The starting design was a nanobody directed at a (2Fe-2S) ferredoxin domain-containing protein from Myxococcota. Both chains are numbered sequentially here, without an antibody numbering scheme.

Target: MNTPNRSPTHRDLDPARLPGLGLELEELAEDGPVTPARVIALAEEQGKPVSHYYAAVALATDLELPTAPVTAVVCAGKCQSWGALECLDAAAAAFERHGGFAIGVRSCLDRCADAPVVELRTPDGTAVLTRTSGAAVTEALATAVGVAP

Starting nanobody: QVQLQESGGGLVQAGGSLTLSCAVSGLTSEYSDTGWFRQAPGKEREFVAAISKSGTIEYYTDSVKGRFTISRDNAKNTVFLQMNSLKPEDTAVYYCAALRLTGRGLRGRILTAVYWGQGTQVTVSS

Here is the predicted structure of the unmutated complex.
């Protein structure tokens, strides 16, 4: 019998791996800002979901991620559900399609009852998406940067 | 026959908290979202926060983000504004409004507010 040959998903994250993912990110940071493009490239090279690396930023490092006028900040702390990781992978996919924003993570947005929570920070103010999804994040990011989803 | 009735305003010391309530009835499918605006003496009315009908999207102007939280209880047809860490600059008449949140970011919410409550005074003393 054969194991299916599939790419890992956000649901395959083992929390015991977070320190190791954090070390990879800290090495990346020695060469410059940890941009979404660089995290995506790292995740692709290692064959892991982008969300695993962003979870490690929040939970296993003290790295400060670059910001932009439009920034999506995902809560990845104690409320980390598969929904938060789904939102991170959706944000990474949106970045690959159209860019125009930065991705941030926080260990706590003090909104655990409303998880998954995404803050979408823009020059005109902040939208807070509660009980959200990858699909809702995809649409909100496209709207915020002025492109079709 | 949209009706909006604010309550919960008052006098509070700087650094204190208040919760405003807005009882809402008669909302249409077109203007089903609810927001808070405020007007200080001699200033234009400004957007504070808004919440979608489902309660899953909250919008905040920068000056209140992190201090104010908007919420709704659809069973009670009530929208709340929890105001923490109040500053004298928050002194204003606060208005509840029915509006349509467009997909054009926060600017569209100002342009589509068409039904207003009568306002509740919030005064923050130093």
């Amino acid at each position: 019998m054969n194991t299916p040959n599939r790419s890992p998903t956000h649901r395959d994250l083992d929390p015991a791996r977070l320190p190791g993912l954090g070390l990879e990110l800290e090495e990346l940071a020695e060469d410059g800002p940890v941009t979404p493009a660089r995290v995506i490239a790292l995740a692709e090279e290692q064959g892991k979901p982008v969300s695993h690396y962003y979870a490690a930023v929040a939970l296993a490092t003290d790295l400060e991620l670059p910001t932009a006028p439009v920034t999506a900040v995902v809560c990845a702390g104690k409320c980390q559900s598969w929904g938060a990781l789904e939102c991170l992978d959706a944000a990474a996919a949106a970045f690959e399609r159209h860019g125009g924003f930065a991705i941030g993570v926080r260990s706590c947005l003090d909104r655990c009852a409303d998880a998954p929570v995404v803050e979408l920070r823009t020059p005109d103010g902040t939208a807070v998406l509660t009980r959200t999804s990858g699909a809702a994040v995809t649409e909100a990011l496209a709207t915020a940067v002025g492109v079709a989803p | 026959q949209v009706q909006l009735q604010e309550s919960g305003g008052g006098l509070v010391q700087a650094g204190g908290s208040l919760t405003l309530s807005c009882a809402v009835s008669g909302l249409t499918s077109e203007y089903s979202d609810t927001g808070w605006f405020r007007q200080a003496p001699g200033k234009e009315r400004e957007f504070v926060a808004a919440i979608s009908k489902s309660g899953t999207i909250e919008y905040y102007t920068d000056s209140v983000k992190g201090r104010f939280t908007i919420s709704r209880d659809n069973a009670k047809n009530t929208v709340f504004l929890q105001m923490n860490s109040l500053k004298p600059e928050d002194t204003a008449v606060y208005y509840c409004a029915a509006l349509r949140l467009t997909g054009r970011g926060l600017r569209g919410r100002i342009l589509t507010a068409v039904y207003w409550g009568q306002g509740t005074q919030v005064t923050v003393s130093s």

The nanobody lay along the target strand that runs from G125 to T130. Its T56 and E58 in CDR2, and Y60 in the framework, made backbone hydrogen bonds with target T130, V128 and T126, respectively, much as neighbouring strands do in a sheet. Binder Y59 rested on target A127, and salt bridges joined binder E58 to target R111 and binder K65 to target E119. From CDR3, L106 leaned on target D124 and G125, while R107 paired with the charge of D124.

All structures and binding changes here came from a computational model's assessment of predicted interfaces, not from measurement. Each mutant carried swaps in the nanobody and was compared with the current lead, initially the starting design.

## Mutant 1: positions 55, 103 and 106

G55->Y/G103->Y/L106->H scored far below the starting design. G55 had grazed target T130 and R131, G103 had no consistent contact, and L106 had covered target D124 and G125. The mutant could not be placed reliably. Replacing two flexible glycines with large rings may have distorted the loops, though the more polar histidine could also have contributed.

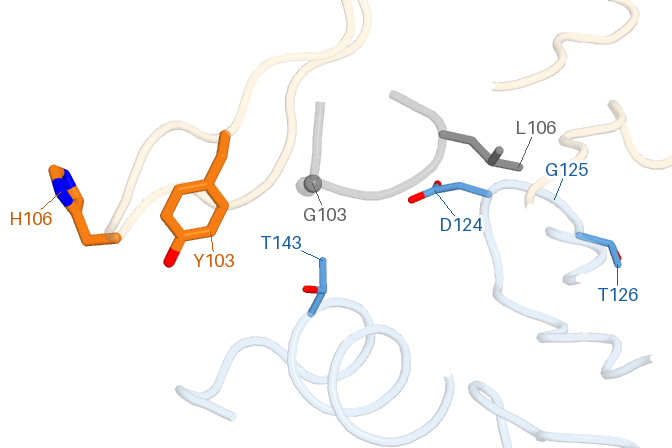
L106->H and G103->Y are overlaid on the earlier pose near target D124, G125, T126 and T143, with old side chains gray, new ones orange and target residues blue. Here and below, any dashes link polar atoms that lie close in one sampled model; the discussion ignores those that don't recur across predictions.

## Mutant 2: positions 59 and 113

Y59->F/A113->Y brought a large predicted loss. Y59 had rested on target A127, while A113 in CDR3 made no regular contact, and no trustworthy complex emerged afterwards. Removing a hydroxyl was the smaller change, so the added bulk at 113 was a plausible but unproven cause.

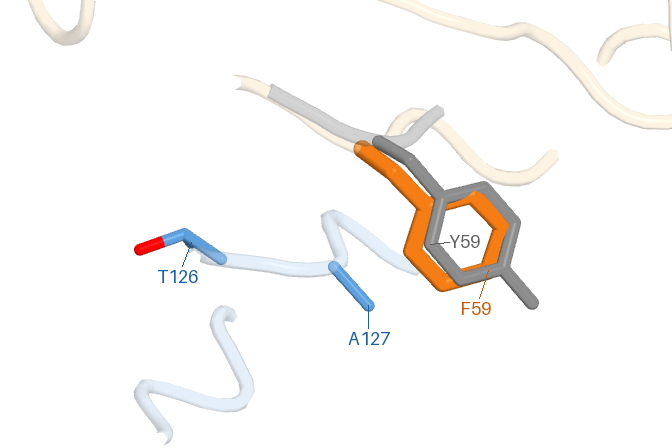
Y59->F is superimposed on the earlier pose beside target T126 and A127.

## Mutant 3: positions 56, 105 and 112

T56->M/G105->T/T112->D was predicted to be beneficial and became the current lead. M56 kept the backbone hydrogen bonds to target T130 and added contact with R131, whose long aliphatic stem can suit a nonpolar neighbour. Position 105 traded a faint contact with target T143 for one with D124, and 112 stayed off the interface. The reach of methionine offered the clearest explanation, although no swap was tested alone.

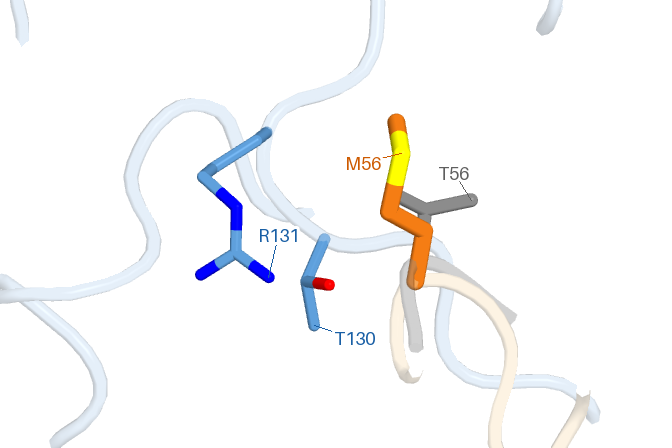
T56->M is shown with target T130 and R131.

## Mutant 4: positions 55, 58 and 59

Predicted affinity was much lower for G55->I/E58->L/Y59->S, and the binding mode became uncertain. Leucine could not reproduce the salt bridge from E58 to target R111, serine lacked the ring that had covered target A127, and isoleucine put a branched side chain near target T130 and R131. Any of these could have unsettled the strand pairing.

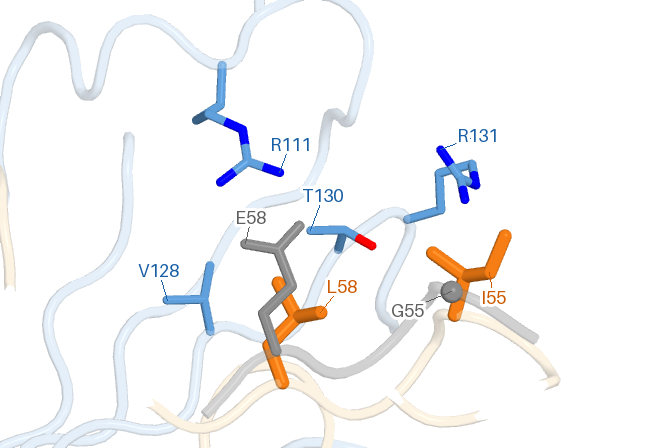
E58->L and G55->I are laid onto the earlier pose with target R111, V128, T130 and R131.

## Mutant 5: positions 56 and 59

M56->L/Y59->F scored above the current lead and replaced it. L56 preserved the hydrogen bonds to target T130 and the contact with R131, and F59 sat on A127 as tyrosine had. The unchanged contacts did not explain the gain, though a less flexible leucine and a less polar ring may have fitted better. Phenylalanine was evidently acceptable at 59, which cast more suspicion on A113->Y in mutant 2.

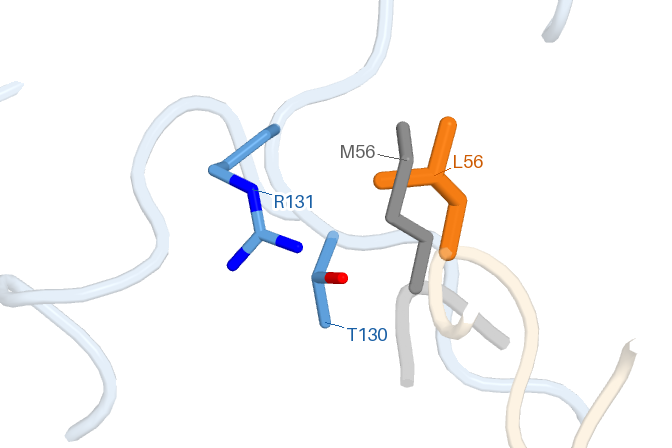
M56->L appears alongside target T130 and R131.

## Mutant 6: positions 59, 106 and 107

F59->Y/L106->A/R107->K was predicted to be strongly deleterious, and its placement was unreliable. Beforehand, F59 lay on target A127, L106 skimmed a patch including target L120, A140 and A144, and R107 brushed target D124 and T143. Tyrosine at 59 had supported a complex before, so shrinking the leucine or losing the arginine's broad guanidinium group seemed likelier to have disrupted it.

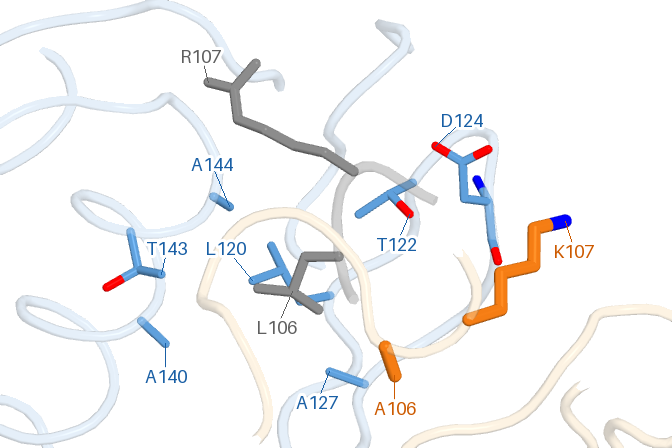
L106->A and R107->K are mapped onto the earlier pose among target L120, T122, D124, A127, A140, T143 and A144.

## Mutant 7: position 108

G108->P gave a predicted gain and was carried forward. The glycine had only a marginal contact with target D124, and the proline had no persistent contact at all. Since proline restricts the backbone, it may have helped by holding CDR3 in a favorable shape.

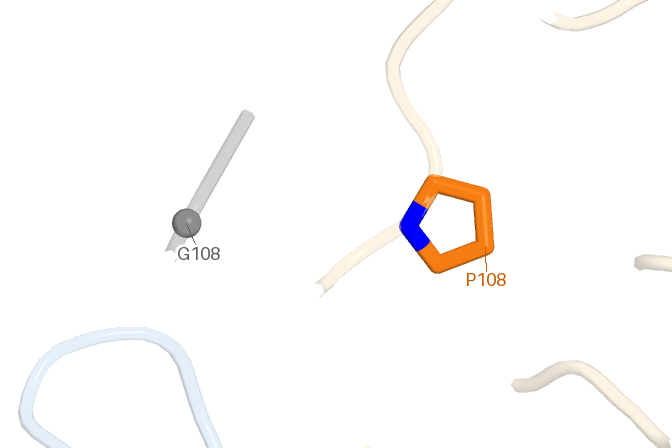
G108->P is shown with the old binder laid onto the new pose and no target residue near enough to draw.

## Mutant 8: positions 56 and 58

L56->I/E58->D scored far below the current lead and yielded no dependable model of the complex. Both swaps were chemically conservative, but both fell on residues paired with the target strand. Aspartate is one carbon shorter than glutamate and may have fallen short of target R111, while isoleucine branches closer to the backbone and may have fitted differently against T130 and R131.

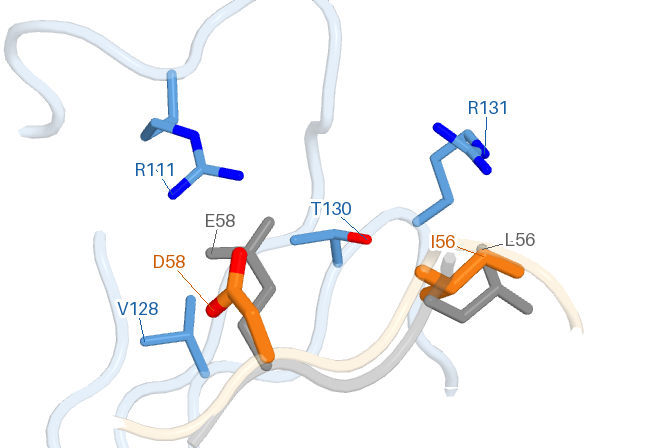
E58->D and L56->I are placed on the earlier pose near target R111, V128, T130 and R131.

## Mutant 9: positions 53, 56 and 104

For K53->S/L56->M/R104->Y, predicted affinity was lower. M56 made the same contacts with target T130 and R131 as leucine, position 53 remained uninvolved, and Y104 picked up a glancing contact with target T143. The contacts gave no clear reason for the loss. It was consistent with a preference for leucine over methionine, but two positive charges had also been removed.

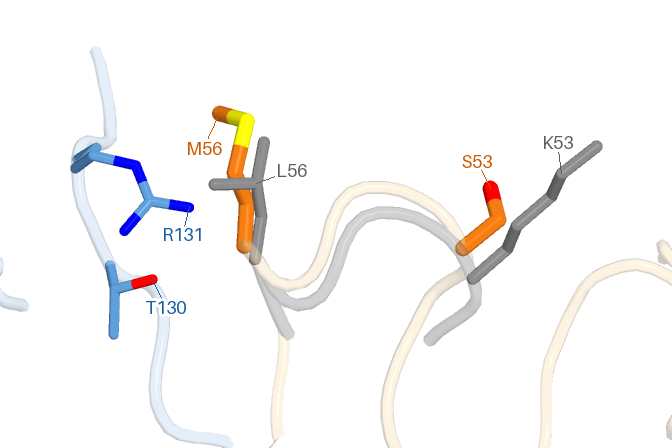
L56->M and K53->S are displayed with target T130 and R131.

## Mutant 10: positions 105 and 106

T105->G/L106->K produced a large predicted loss. Position 105 went from grazing target T143 to loosely approaching L120, T122, A140 and A144, and K106 lay against T143 as leucine had. Contact was thus retained, but a charged lysine may have suited this largely nonpolar surface poorly, and glycine may have loosened the loop.

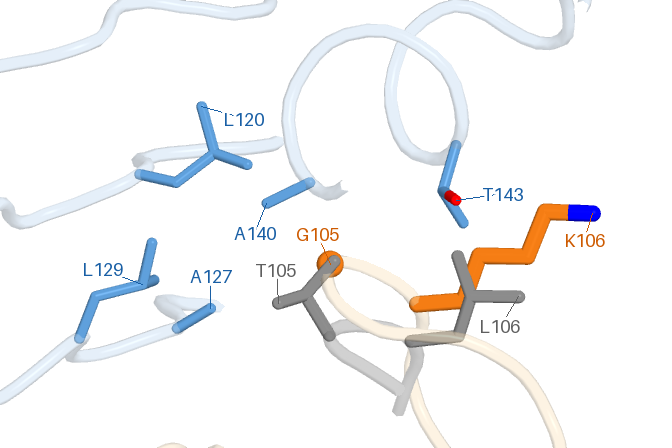
L106->K and T105->G are seen near target L120, A127, L129, A140 and T143.

## Mutant 11: positions 56 and 58

L56->F/E58->G was predicted to be highly deleterious, leaving no well-defined orientation on the target. Phenylalanine added bulk where leucine had met target R131. Glycine removed the carboxylate that paired with target R111, and its flexibility may have weakened the backbone pairing with V128. This mutant alone could not separate those effects.

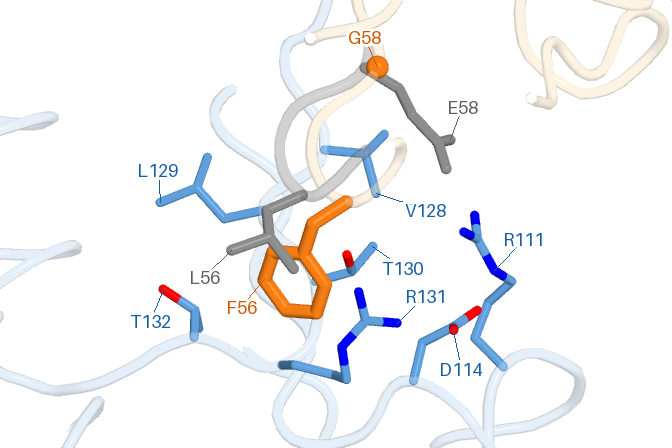
L56->F and E58->G are overlaid on the earlier pose with target R111, D114 and V128 through T132.

## Mutant 12: positions 57 and 59

I57->V/F59->Y scored below the current lead. Position 57 touched target V128 lightly with either residue. F59 had by now spread across target D124, G125, T126 and A127, whereas Y59 retained only A127. The hydroxyl may have kept the ring from settling against this turn, although the smaller valine could have shared responsibility.

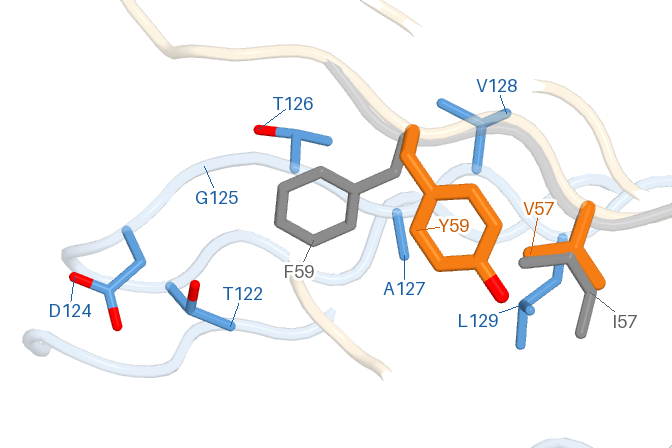
F59->Y and I57->V are drawn with target T122 and D124 through L129.

## Mutant 13: positions 54 and 102

Predicted affinity was higher with S54->D/T102->R, which became the current lead. Neither position contacted the target consistently before or after, so direct contacts could not account for the gain. Changes in loop shape or longer-range electrostatics were possible explanations.

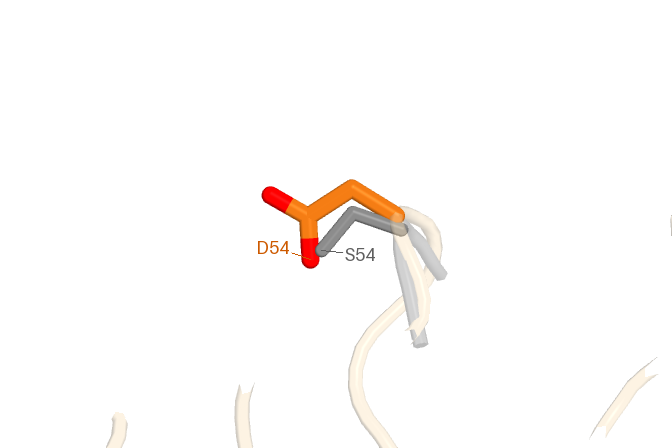
S54->D is shown with no target residue within drawing distance.

## Mutant 14: positions 55 and 106

G55->L/L106->Y scored far below the current lead, and the model could not settle on a complex. G55 had just reached target T130, and L106 had rested on the target helix at T143. Both swaps added bulk, which might have distorted the CDR2 turn or crowded the helix.

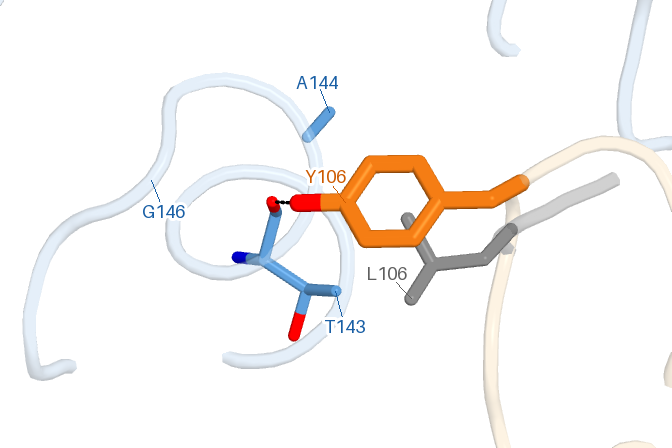
L106->Y is pictured near target T143, A144 and G146.

## Mutant 15: position 55

G55->P alone caused a large predicted loss. Position 55 lost its light contact with target T130, and a new contact between binder I57 and target L129 did not compensate. Tyrosine, isoleucine and leucine at 55 had also appeared only in poorly scoring mutants, suggesting that this turn needed glycine's small size or backbone freedom.

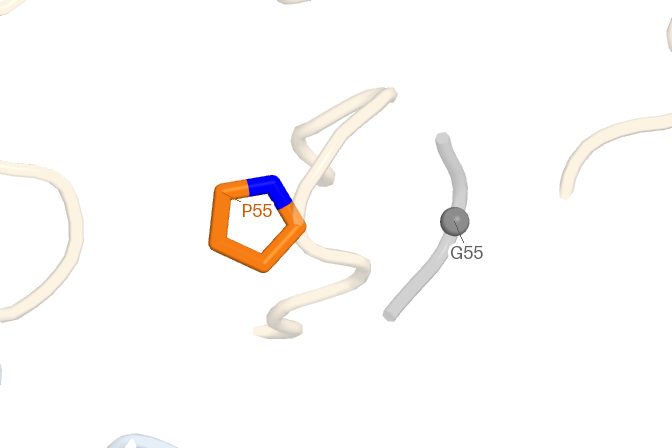
G55->P is shown with the old binder superimposed on the new pose and no target residue close enough to include.

## Mutant 16: position 56

L56->F was predicted to be neutral, so leucine was kept. Phenylalanine maintained the backbone hydrogen bonds to target T130 and the contact with R131, suggesting room for nonpolar side chains of different sizes. That tolerance pointed to E58->G as the likely problem in mutant 11.

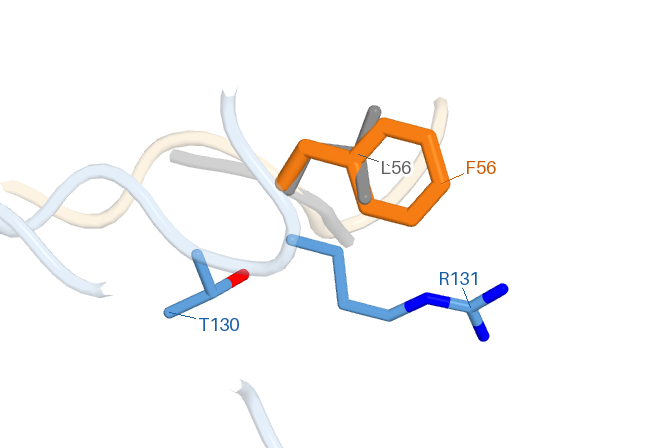
L56->F is shown beside target T130 and R131.

## Mutant 17: positions 58 and 107

With E58->Y/R107->Y, predicted affinity was far lower. Y58 kept the backbone bond to target V128 and lay against V128 and T130, but the salt bridge to R111 was gone. Y107 added a hydrogen bond to the backbone of target D124 and contact with G125. Meanwhile, binder F59 lost its contacts with target D124 through T126, and binder K65 came near the like-charged target R121. The new aromatic contacts apparently could not repay these costs.

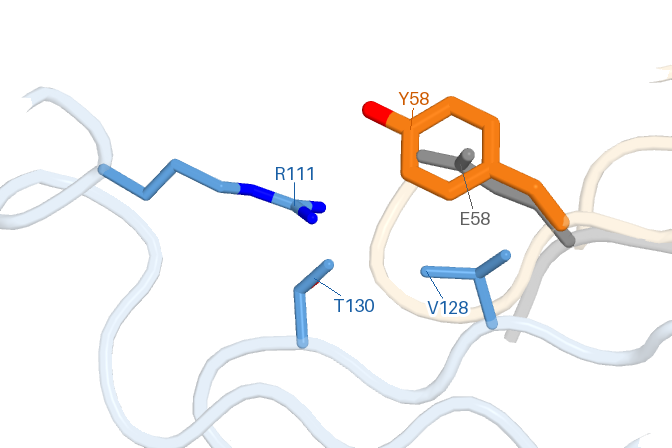
E58->Y is shown among target R111, V128 and T130.

## The final design and what the target favors

The best design overall was mutant 13, which carried S54->D/T56->L/Y59->F/T102->R/G105->T/G108->P/T112->D. It scored far above the start, with a confidently predicted interface.

Final nanobody: QVQLQESGGGLVQAGGSLTLSCAVSGLTSEYSDTGWFRQAPGKEREFVAAISKDGLIEFYTDSVKGRFTISRDNAKNTVFLQMNSLKPEDTAVYYCAALRLRGRTLRPRILDAVYWGQGTQVTVSS

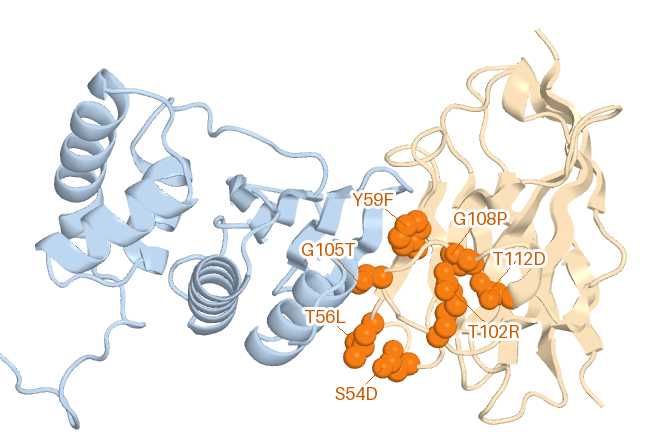
The whole final complex shows the target in pale blue and the binder in pale orange, with side chains that differ from the start as orange spheres.

The predictions favored a binder that paired with the target strand through the backbones of positions 56, 58 and 60, with a glycine at 55. Position 56 suited leucine or phenylalanine against target R131, and 59 suited phenylalanine across target D124 through A127. Glutamate at 58 supplied the salt bridge to target R111, and every mutant that replaced it scored far lower, although each carried other swaps. Binder Y60 on target V128 and the K65 salt bridge to target E119 persisted but were never varied.

In CDR3, the favored arrangement put T105 against target L120, A127 and A140, L106 on T143, and R107 beside D124, with P108 perhaps steadying the loop. The predictions argued most directly against proline at 55 and, through combined swaps, against other side chains there, against shortening or neutralizing E58, and against small, charged or aromatic replacements for L106.